The target is the phosphocarrier protein HPr from unclassified Chloroflexota: MPSIELVVQNPTGLHARPAMLFARAAGACAARVTIENLDREGPPVDAKSLILVLSKGVERGHRIRLTAEGPDADEALRSLRELVESGIGEGAEGAKGA

The starting binder is an antibody Fv: VH: QVQLQQSGPEDVKPGASVKISCKASGYSFTNHVTIVNWVKQSPGKGLEWLAHIFQHGRAHYNPSLKSRATLTVDKSSSTVYLELRSLTSEDSSVYYCARLFLKTPYYYLAYWGQGTTVTVSS VL: DIVMTQTPSSLPVSLGDQASISCRSSQSLDDGNGNDLLEWYLQKPGQSPKLLIYKASNRASGVPDRFSGSGSGTDFTLKISRVEAEDLGIYYCFQYADIILTFGAGTKLELK

Predicted structure:
């Protein structure tokens, strides 16, 4: 199963609105996608579930592993990499209103 | 079977703070997600979700709380605390805790405490 | 915030009637896996709420089969095929598809 490792760089990490945007992006993929926080204990969870993504406690600077399985697995991972590397709506320099 | 026991009723004055506890007891579960929610019910009114806290200590709050609330978790005693500050008469309500009974990936408010009545009187 | 609009606010019935309660969300509650992140609760006087239905259509443990949930996306319905006295109380729908979770305003199921 293809997987990628990423460092989350946005100020909020995968909480609040960034977590919702991430889970929705994963939900738009046909592939099953799991997320694991490499800097915290705990098993991979369904990346399409907002509540389970929140449960991973992903903070700024944490490493995550995304694993995909299914028809669009490689495309799903590329799309999610782009989202995470773009800062998930916040950018790496932090949010400033609009 | 999980049981949630909340702290007893609170009578306080406007401007005070209150700290409500919610302690879990019961059998071990095989799921790995522990989430405690707090729900408010004013007299004769419906249910309002206030906040939740994850086992790692991160919490999310209803904006209606206007930053007046803090959730904390004590893992060693399986207890979660809701602190409400700068109380007004509008905070007079019953406060419920509800723990998520987890069948991954789903989130339930399946286990509820008995409620804690907070009365703010001048 | 996702607004949950629940109708009616009060539903007078006779025992043995069928009852139907509607819940509409301002946004889709679909999680991208084909699940709708909606629950139904019953609160009887002086008691904590109890879960009836999860994922829009699944009965919780111990809930009689006269209760059924249906709908998807933004429109959801709870039905009681034959109302019994123990079914009286206030019904709430609840969504957990967003960071801020919300209840409907409630439907009071009461005797005529």

The site spans the target's Thr12 to Gly27 and Arg40 to Glu59, including a hydrophobic helical patch of Leu50, Ile51, Leu52 and Leu54. At the start, heavy Ile35, Phe54 and His60 and light Ile99 rest on this patch. Around it, heavy His56 hydrogen-bonds to target Arg40, heavy Arg58 forms a salt bridge with target Glu59, and light Asn33 hydrogen-bonds to target Asp46.

Residues are numbered sequentially along each chain, not by an antibody scheme. All structures and binding effects here are model predictions, not experimental findings. Each trial is made on, and compared with, the working design, the best so far.

## Trial 1

Heavy Pro105 grazes target Asp46 and Leu52, and light Gly32 grazes target Gly27 and Lys48. What is expected of heavy P105V with light G32N?

Binding is predicted to be comparable, so neither change is kept. The valine settles against target Asp46 and the asparagine against Gly27, peripheral contacts that seem to add little.

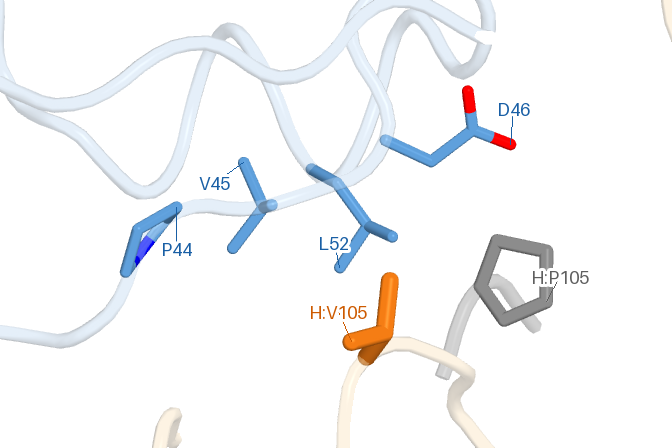
Heavy P105V near target Asp46 and Leu52, with the old binder overlaid on the new pose (old side chain gray, new orange, target blue). These views use one predicted model apiece and draw its polar contacts as dashes; the text counts only contacts that most of the models share.

## Trial 2

Light Asn33 hydrogen-bonds to target Asp46 and lies against Lys48. How does light N33G affect the favourability of binding?

It is essentially unaffected in the model, and asparagine stays. Glycine only brushes target Gly27. Heavy Ile35 gains contact with target Ser55, while several hydrophobic contacts lapse. The asparagine's hydrogen bond appears dispensable in this design.

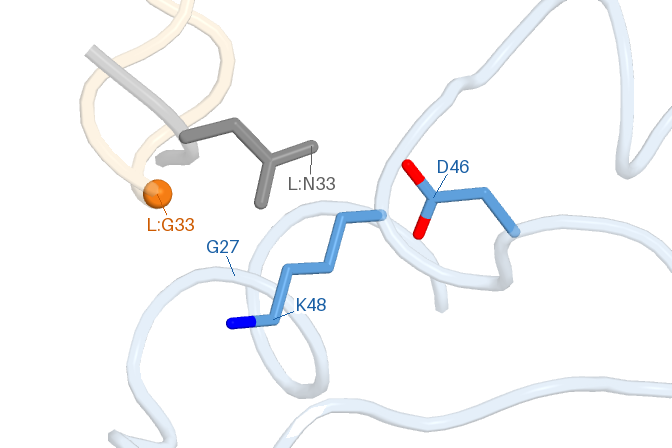
Light N33G with target Gly27, Asp46 and Lys48.

## Trial 3

Heavy His60, in CDR-H2, rests on target Leu54. Does heavy H60L hurt binding?

No, it is predicted to help, and it enters the working design. The pose shifts, and leucine touches target His15 and Ala16 as well as Leu54. Heavy Arg58 trades its salt bridge for hydrogen bonds to the backbone of target Thr12 and Val58, and the backbone of heavy Ala59 bonds to target His15. Replacing the rigid ring probably lets the loop seat better.

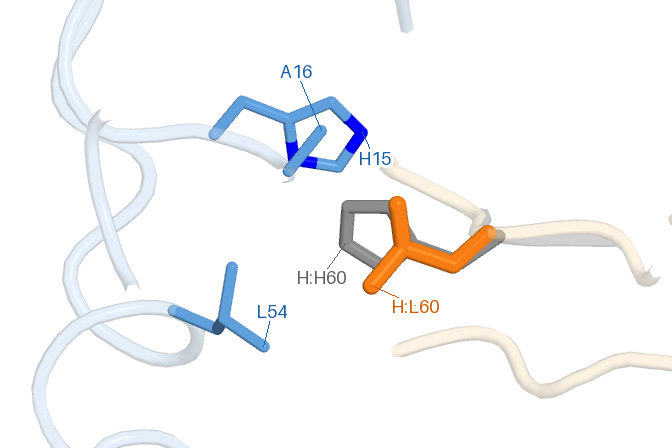
Heavy H60L with target His15, Ala16 and Leu54.

## Trial 4

In CDR-L1, light Gly32 skims target Gly27, while light Asn33 engages target Asp46 and Lys48. Do light G32S and N33D raise, lower or preserve binding?

They lower predicted binding and are dropped. Serine rests on target Gly27, but the new aspartate sits near target Asp46. Repulsion between the carboxylates is a likely cause, though neither change is tested alone.

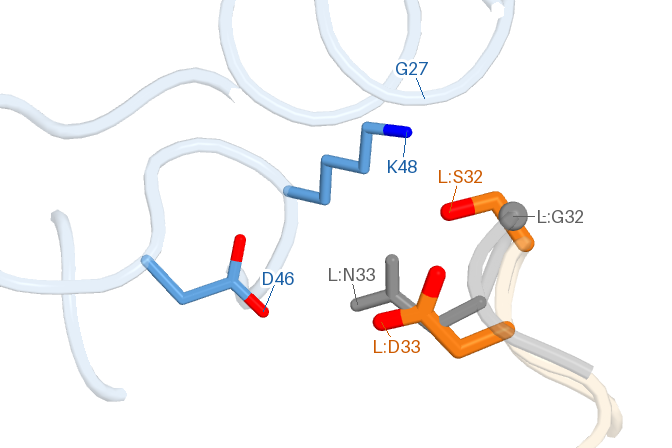
Light G32S and N33D with target Gly27, Asp46 and Lys48.

## Trial 5

Heavy His52 grazes target Ile51 and Leu54, light Asn33 engages target Asp46 and Lys48, and light Ile99 touches target Ala16. Where does a variant with heavy H52Y, light N33H and light I99T stand?

It falls behind the working design in predicted binding and is set aside. In a shifted pose, tyrosine finds no lasting contact, the new histidine meets target Gly27, and threonine only skims target Leu50 and Leu54. The backbone hydrogen bonds from trial 3 vanish, although heavy Arg58 bonds to target His15. That loss may matter, but no single change can be blamed.

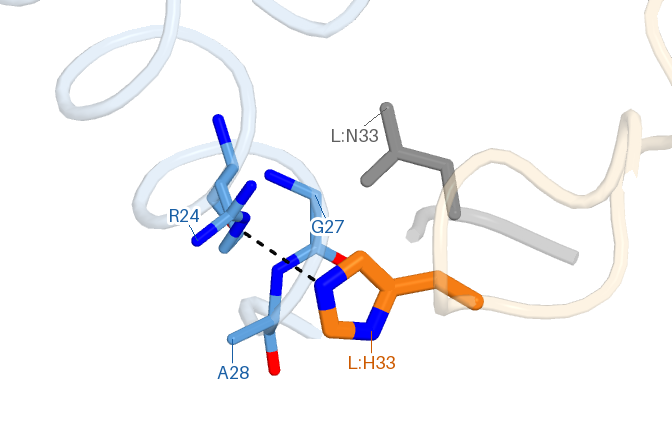
Light N33H near target Arg24, Gly27 and Ala28, with the old binder overlaid on the new pose.

## Trial 6

Light Asp31 makes glancing contact with target Lys48. Does light D31E favour or disfavour binding?

It disfavours binding in the model, so aspartate stays. Glutamate merely brushes target Lys48 and Ser49. Heavy Leu102 reaches target Leu52, but light Asn33 loses its contact with target Lys48. Here the longer side chain may unsettle its loop without gaining a firm hold.

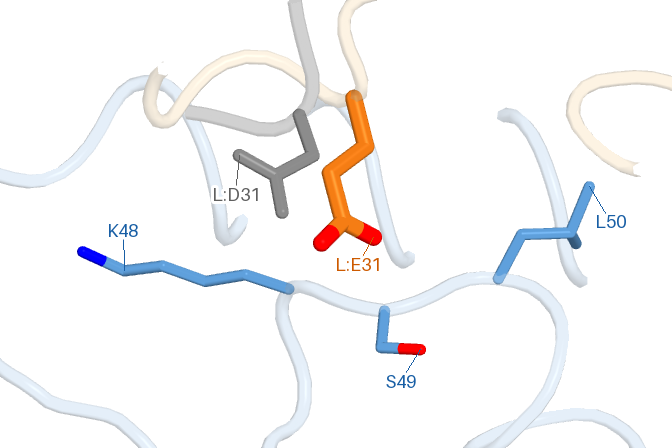
Light D31E with target Lys48, Ser49 and Leu50.

## Trial 7

Heavy Ile35, in CDR-H1, sits on target Ile51, and light Asn33 engages target Asp46 and Lys48. What is the expected outcome of heavy I35L with light N33F?

Predicted binding is severely impaired, and both are discarded. The model cannot place the binder reliably, so contacts offer no explanation. A bulky ring beside charged residues, altered branching against target Ile51, or both could be responsible.

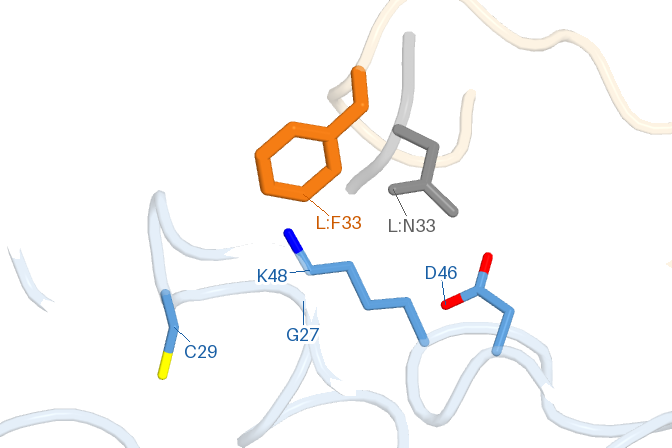
Light N33F with target Gly27, Asp46 and Lys48.

## Trial 8

The amide side chain of light Asn33 reaches both Asp46 and Lys48 of the target. What does light N33S do to the favourability of binding?

Computed favourability goes down, and asparagine is retained. Serine misses target Asp46 and scarcely reaches Lys48. Heavy Ala59 and Leu60 lose their respective contacts with target His15 and Ala16, while heavy Arg58 and Tyr107 gain ones with target His15 and Leu52. Since glycine is tolerated in trial 2, asparagine may matter more in the shifted pose.

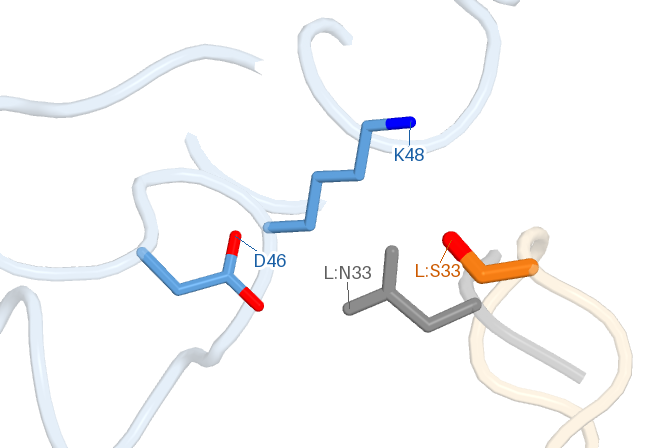
Light N33S with target Asp46 and Lys48.

## Trial 9

Light Ile99, in CDR-L3, leans on target Ala16. Does light I99L hurt binding?

No, predicted binding is essentially unchanged, and the working design stays as it is. Leucine adds target Met20 and Leu50 to that contact, and heavy Tyr107 hydrogen-bonds to target Ser49 and touches Leu52. Leucine seems to suit this nonpolar surface, yet the extra contacts bring no clear gain.

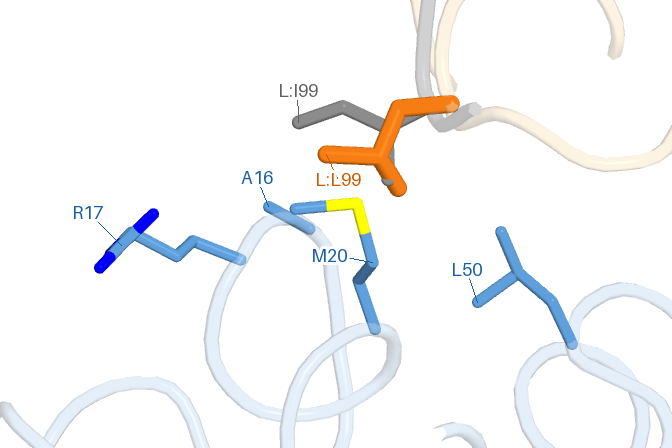
Light I99L with target Ala16, Met20 and Leu50.

## Trial 10

Heavy Leu102 and Leu109, in CDR-H3, have no stable target contact, and light Ile99 touches target Ala16. Do heavy L102I, heavy L109E and light I99L together raise, lower or preserve binding?

They raise predicted binding, and all three are carried forward. Light Leu99 again covers target Ala16, Met20 and Leu50, heavy Ile102 grazes target Leu52, and heavy Glu109 finds no target partner. Light Asn33 gains a hydrogen bond to target Lys48, while light Asp31 nears the like-charged target Asp46. Because light I99L alone is neutral, the heavy changes probably contribute, perhaps by reshaping their loop.

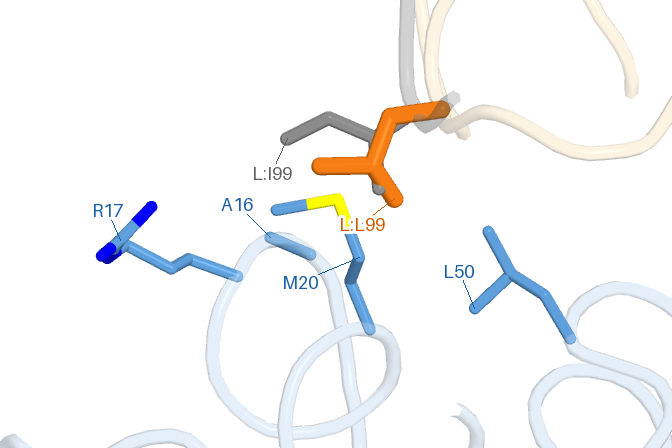
Light I99L with target Ala16, Arg17, Met20 and Leu50.

## Trial 11

Heavy Phe101 makes no persistent contact with the target. Where does heavy F101Y stand against the working design?

It is level in predicted binding and is not adopted. Tyrosine does not engage the target either, so its hydroxyl presumably has nothing to add.

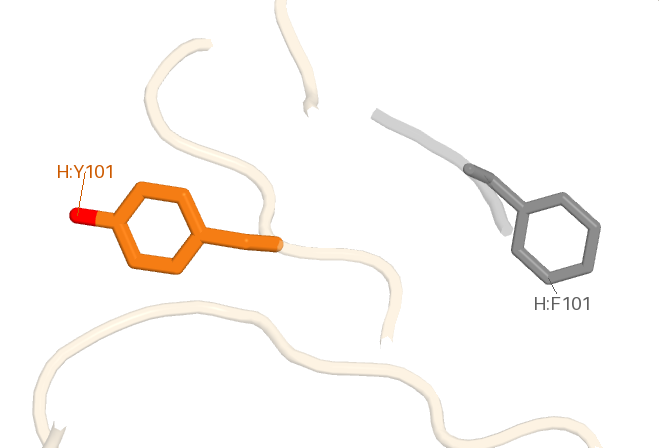
Heavy F101Y, with the old binder overlaid on the new pose and no target residue near enough to draw.

## Trial 12

Light Asp98 skims target Met20 and Leu50, and light Leu99 presses on both and on target Ala16. Do light D98S and L99P favour or disfavour binding?

They strongly disfavour it in the model and are rejected. No dependable pose emerges. Proline may remove hydrophobic contact and distort CDR-L3, but its effect cannot be separated from the serine's.

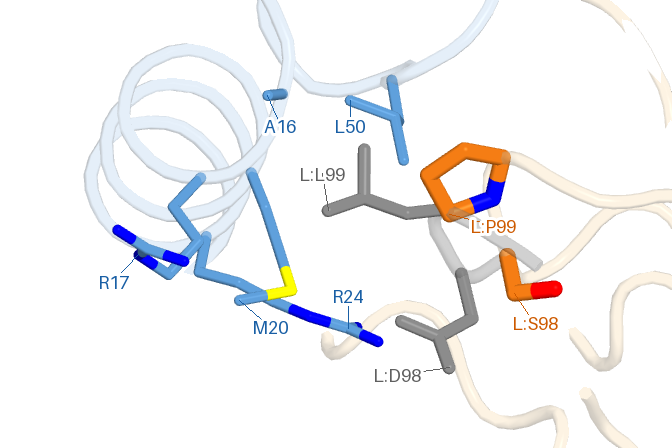
Light D98S and L99P with target Ala16, Met20, Arg24 and Leu50.

## Trial 13

Light Leu37, in CDR-L1, has no regular contact with the target. What is expected of light L37D?

Binding is predicted to improve, and the change is kept. Aspartate has no regular target contact either, so contacts do not explain the gain. An effect on loop shape or longer-range electrostatics is possible.

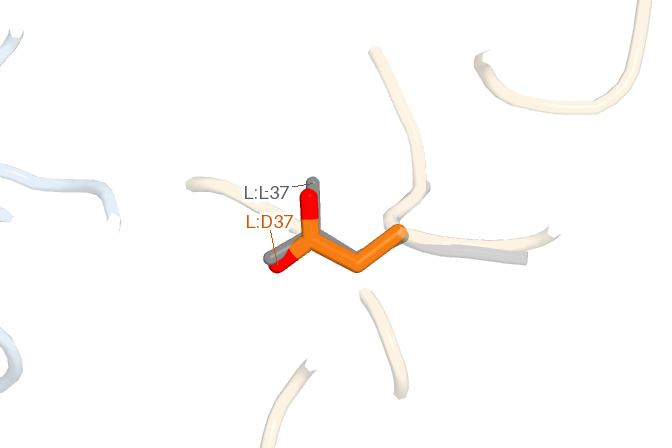
Light L37D, with no target residue near enough to draw.

## Trial 14

Heavy Thr34 lacks a stable target contact, and light Asp31 brushes target Lys48. How do heavy T34S and light D31E affect the favourability of binding?

It is computed to be about the same, so neither is taken up. Serine stays disengaged. Glutamate lies against target Lys48 and hydrogen-bonds to Ser49, but approaches the negative Asp46. Heavy Arg58 gains polar links to target His15 and Glu59, while light Gly32 and Asn33 lose hydrogen bonds to target Lys48. Gains and losses may cancel.

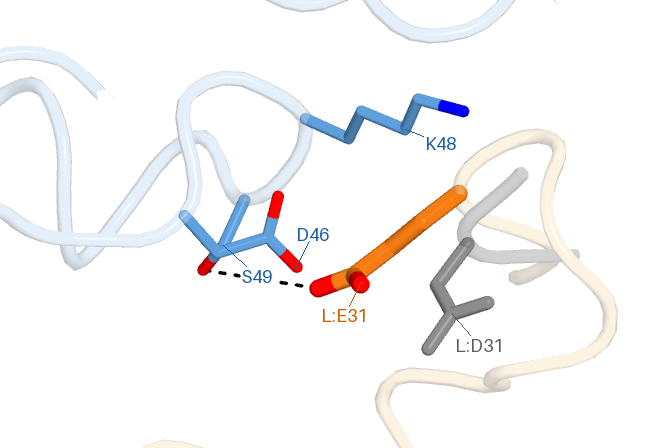
Light D31E with target Asp46, Lys48 and Ser49.

## Trial 15

Heavy Lys103, in CDR-H3, has no lasting hold on the target, and light Asp31 just reaches target Lys48. Does heavy K103P with light D31E hurt binding?

No, the pair is predicted to help, and both join the working design. Proline grazes target Leu52, and glutamate repeats its contacts from trial 14. Heavy His52 leaves target Ile51, and light Gly32 loses its backbone bond to target Lys48. Since light D31E brings no gain in earlier trials, proline plausibly contributes, by stiffening its loop or removing a positive charge, though it is not tested alone.

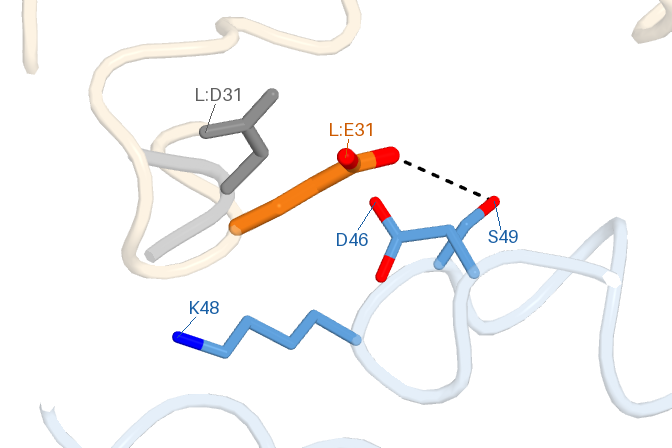
Light D31E beside target Asp46, Lys48 and Ser49.

## Trial 16

Heavy Leu60 nestles against target His15, Ala16 and Leu54. Does heavy L60N raise, lower or preserve binding?

It preserves predicted binding, and leucine stays. Asparagine only skims target Leu54, and the backbone hydrogen bonds from trial 3 are lost. Heavy Arg58 may compensate by bonding to target His15 and pairing with Glu59. The earlier gain could therefore owe as much to removing histidine as to adding leucine.

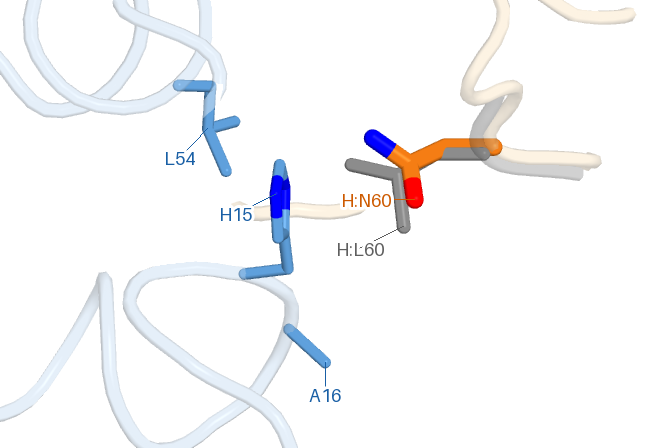
Heavy L60N with target His15, Ala16 and Leu54.

## Trial 17

Heavy His56 hydrogen-bonds to the target backbone at Leu54, Ser55 and Gly57, as heavy Arg58 does at Thr12 and Val58. Light Leu99 covers target Ala16, Met20 and Leu50. Where does a variant with heavy H56M, heavy R58Y and light L99I stand?

It is far behind in predicted binding and is discarded. Methionine lies against target Arg40 and Gly57, tyrosine touches target His15 and bonds to the Ala16 backbone, and isoleucine keeps only target Ala16. Heavy Phe54, Ala59 and Leu60 each lose a contact. Light I99L alone is neutral, so the lost hydrogen bonds of the two heavy residues are the likelier cause.

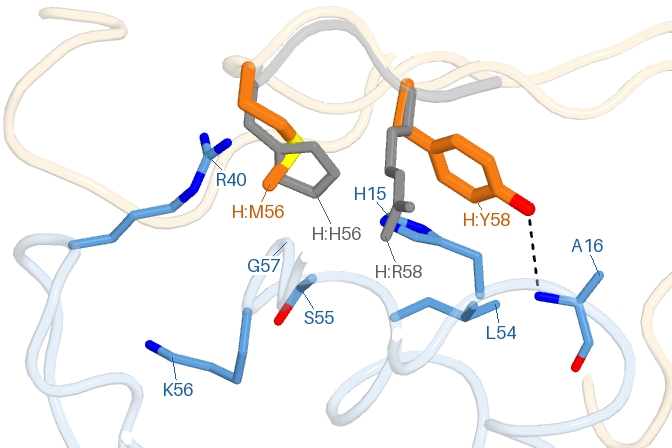
Heavy H56M and R58Y with target His15, Ala16, Arg40 and Leu54 to Gly57.

## Which design is best, and what does this target want?

The best is the design from trial 15: VH: QVQLQQSGPEDVKPGASVKISCKASGYSFTNHVTIVNWVKQSPGKGLEWLAHIFQHGRALYNPSLKSRATLTVDKSSSTVYLELRSLTSEDSSVYYCARLFIPTPYYYEAYWGQGTTVTVSS VL: DIVMTQTPSSLPVSLGDQASISCRSSQSLDEGNGNDDLEWYLQKPGQSPKLLIYKASNRASGVPDRFSGSGSGTDFTLKISRVEAEDLGIYYCFQYADLILTFGAGTKLELK

It carries heavy H60L, L102I, K103P and L109E, and light D31E, L37D and I99L. It is predicted to bind far better than the start, with a confidently modelled interface.

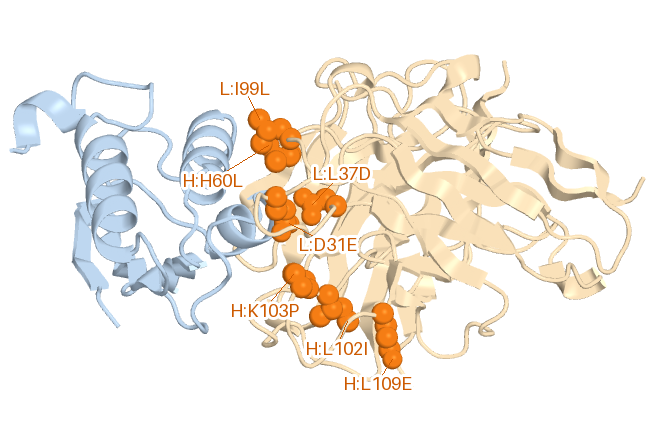
The final complex, with the target pale blue, the binder pale orange and side chains that differ from the start as orange spheres.

The predictions favour nonpolar cover for the target's helical patch. Heavy Ile35, heavy Phe54 and light Tyr96 gather on target Ile51, and a branched aliphatic residue at light 99, leucine or isoleucine, meets target Ala16. At heavy 60, beside target Leu54, leucine is preferred to histidine, though asparagine is tolerated.

Around this core they favour hydrogen-bond donors: heavy His56 and Arg58 against the target's backbone, and a small neutral amide at light 33, near target Asp46 and Lys48. The value of glutamate at light 31 depends on the other changes present. Positions with little or no contact, light 37 and parts of CDR-H3, are also worth varying.

The predictions discourage serine at light 33 and, on evidence from combined changes only, acidic or aromatic residues there, proline or threonine at light 99, and replacing heavy His56 and Arg58 together. Extra contacts alone do not guarantee better predicted binding.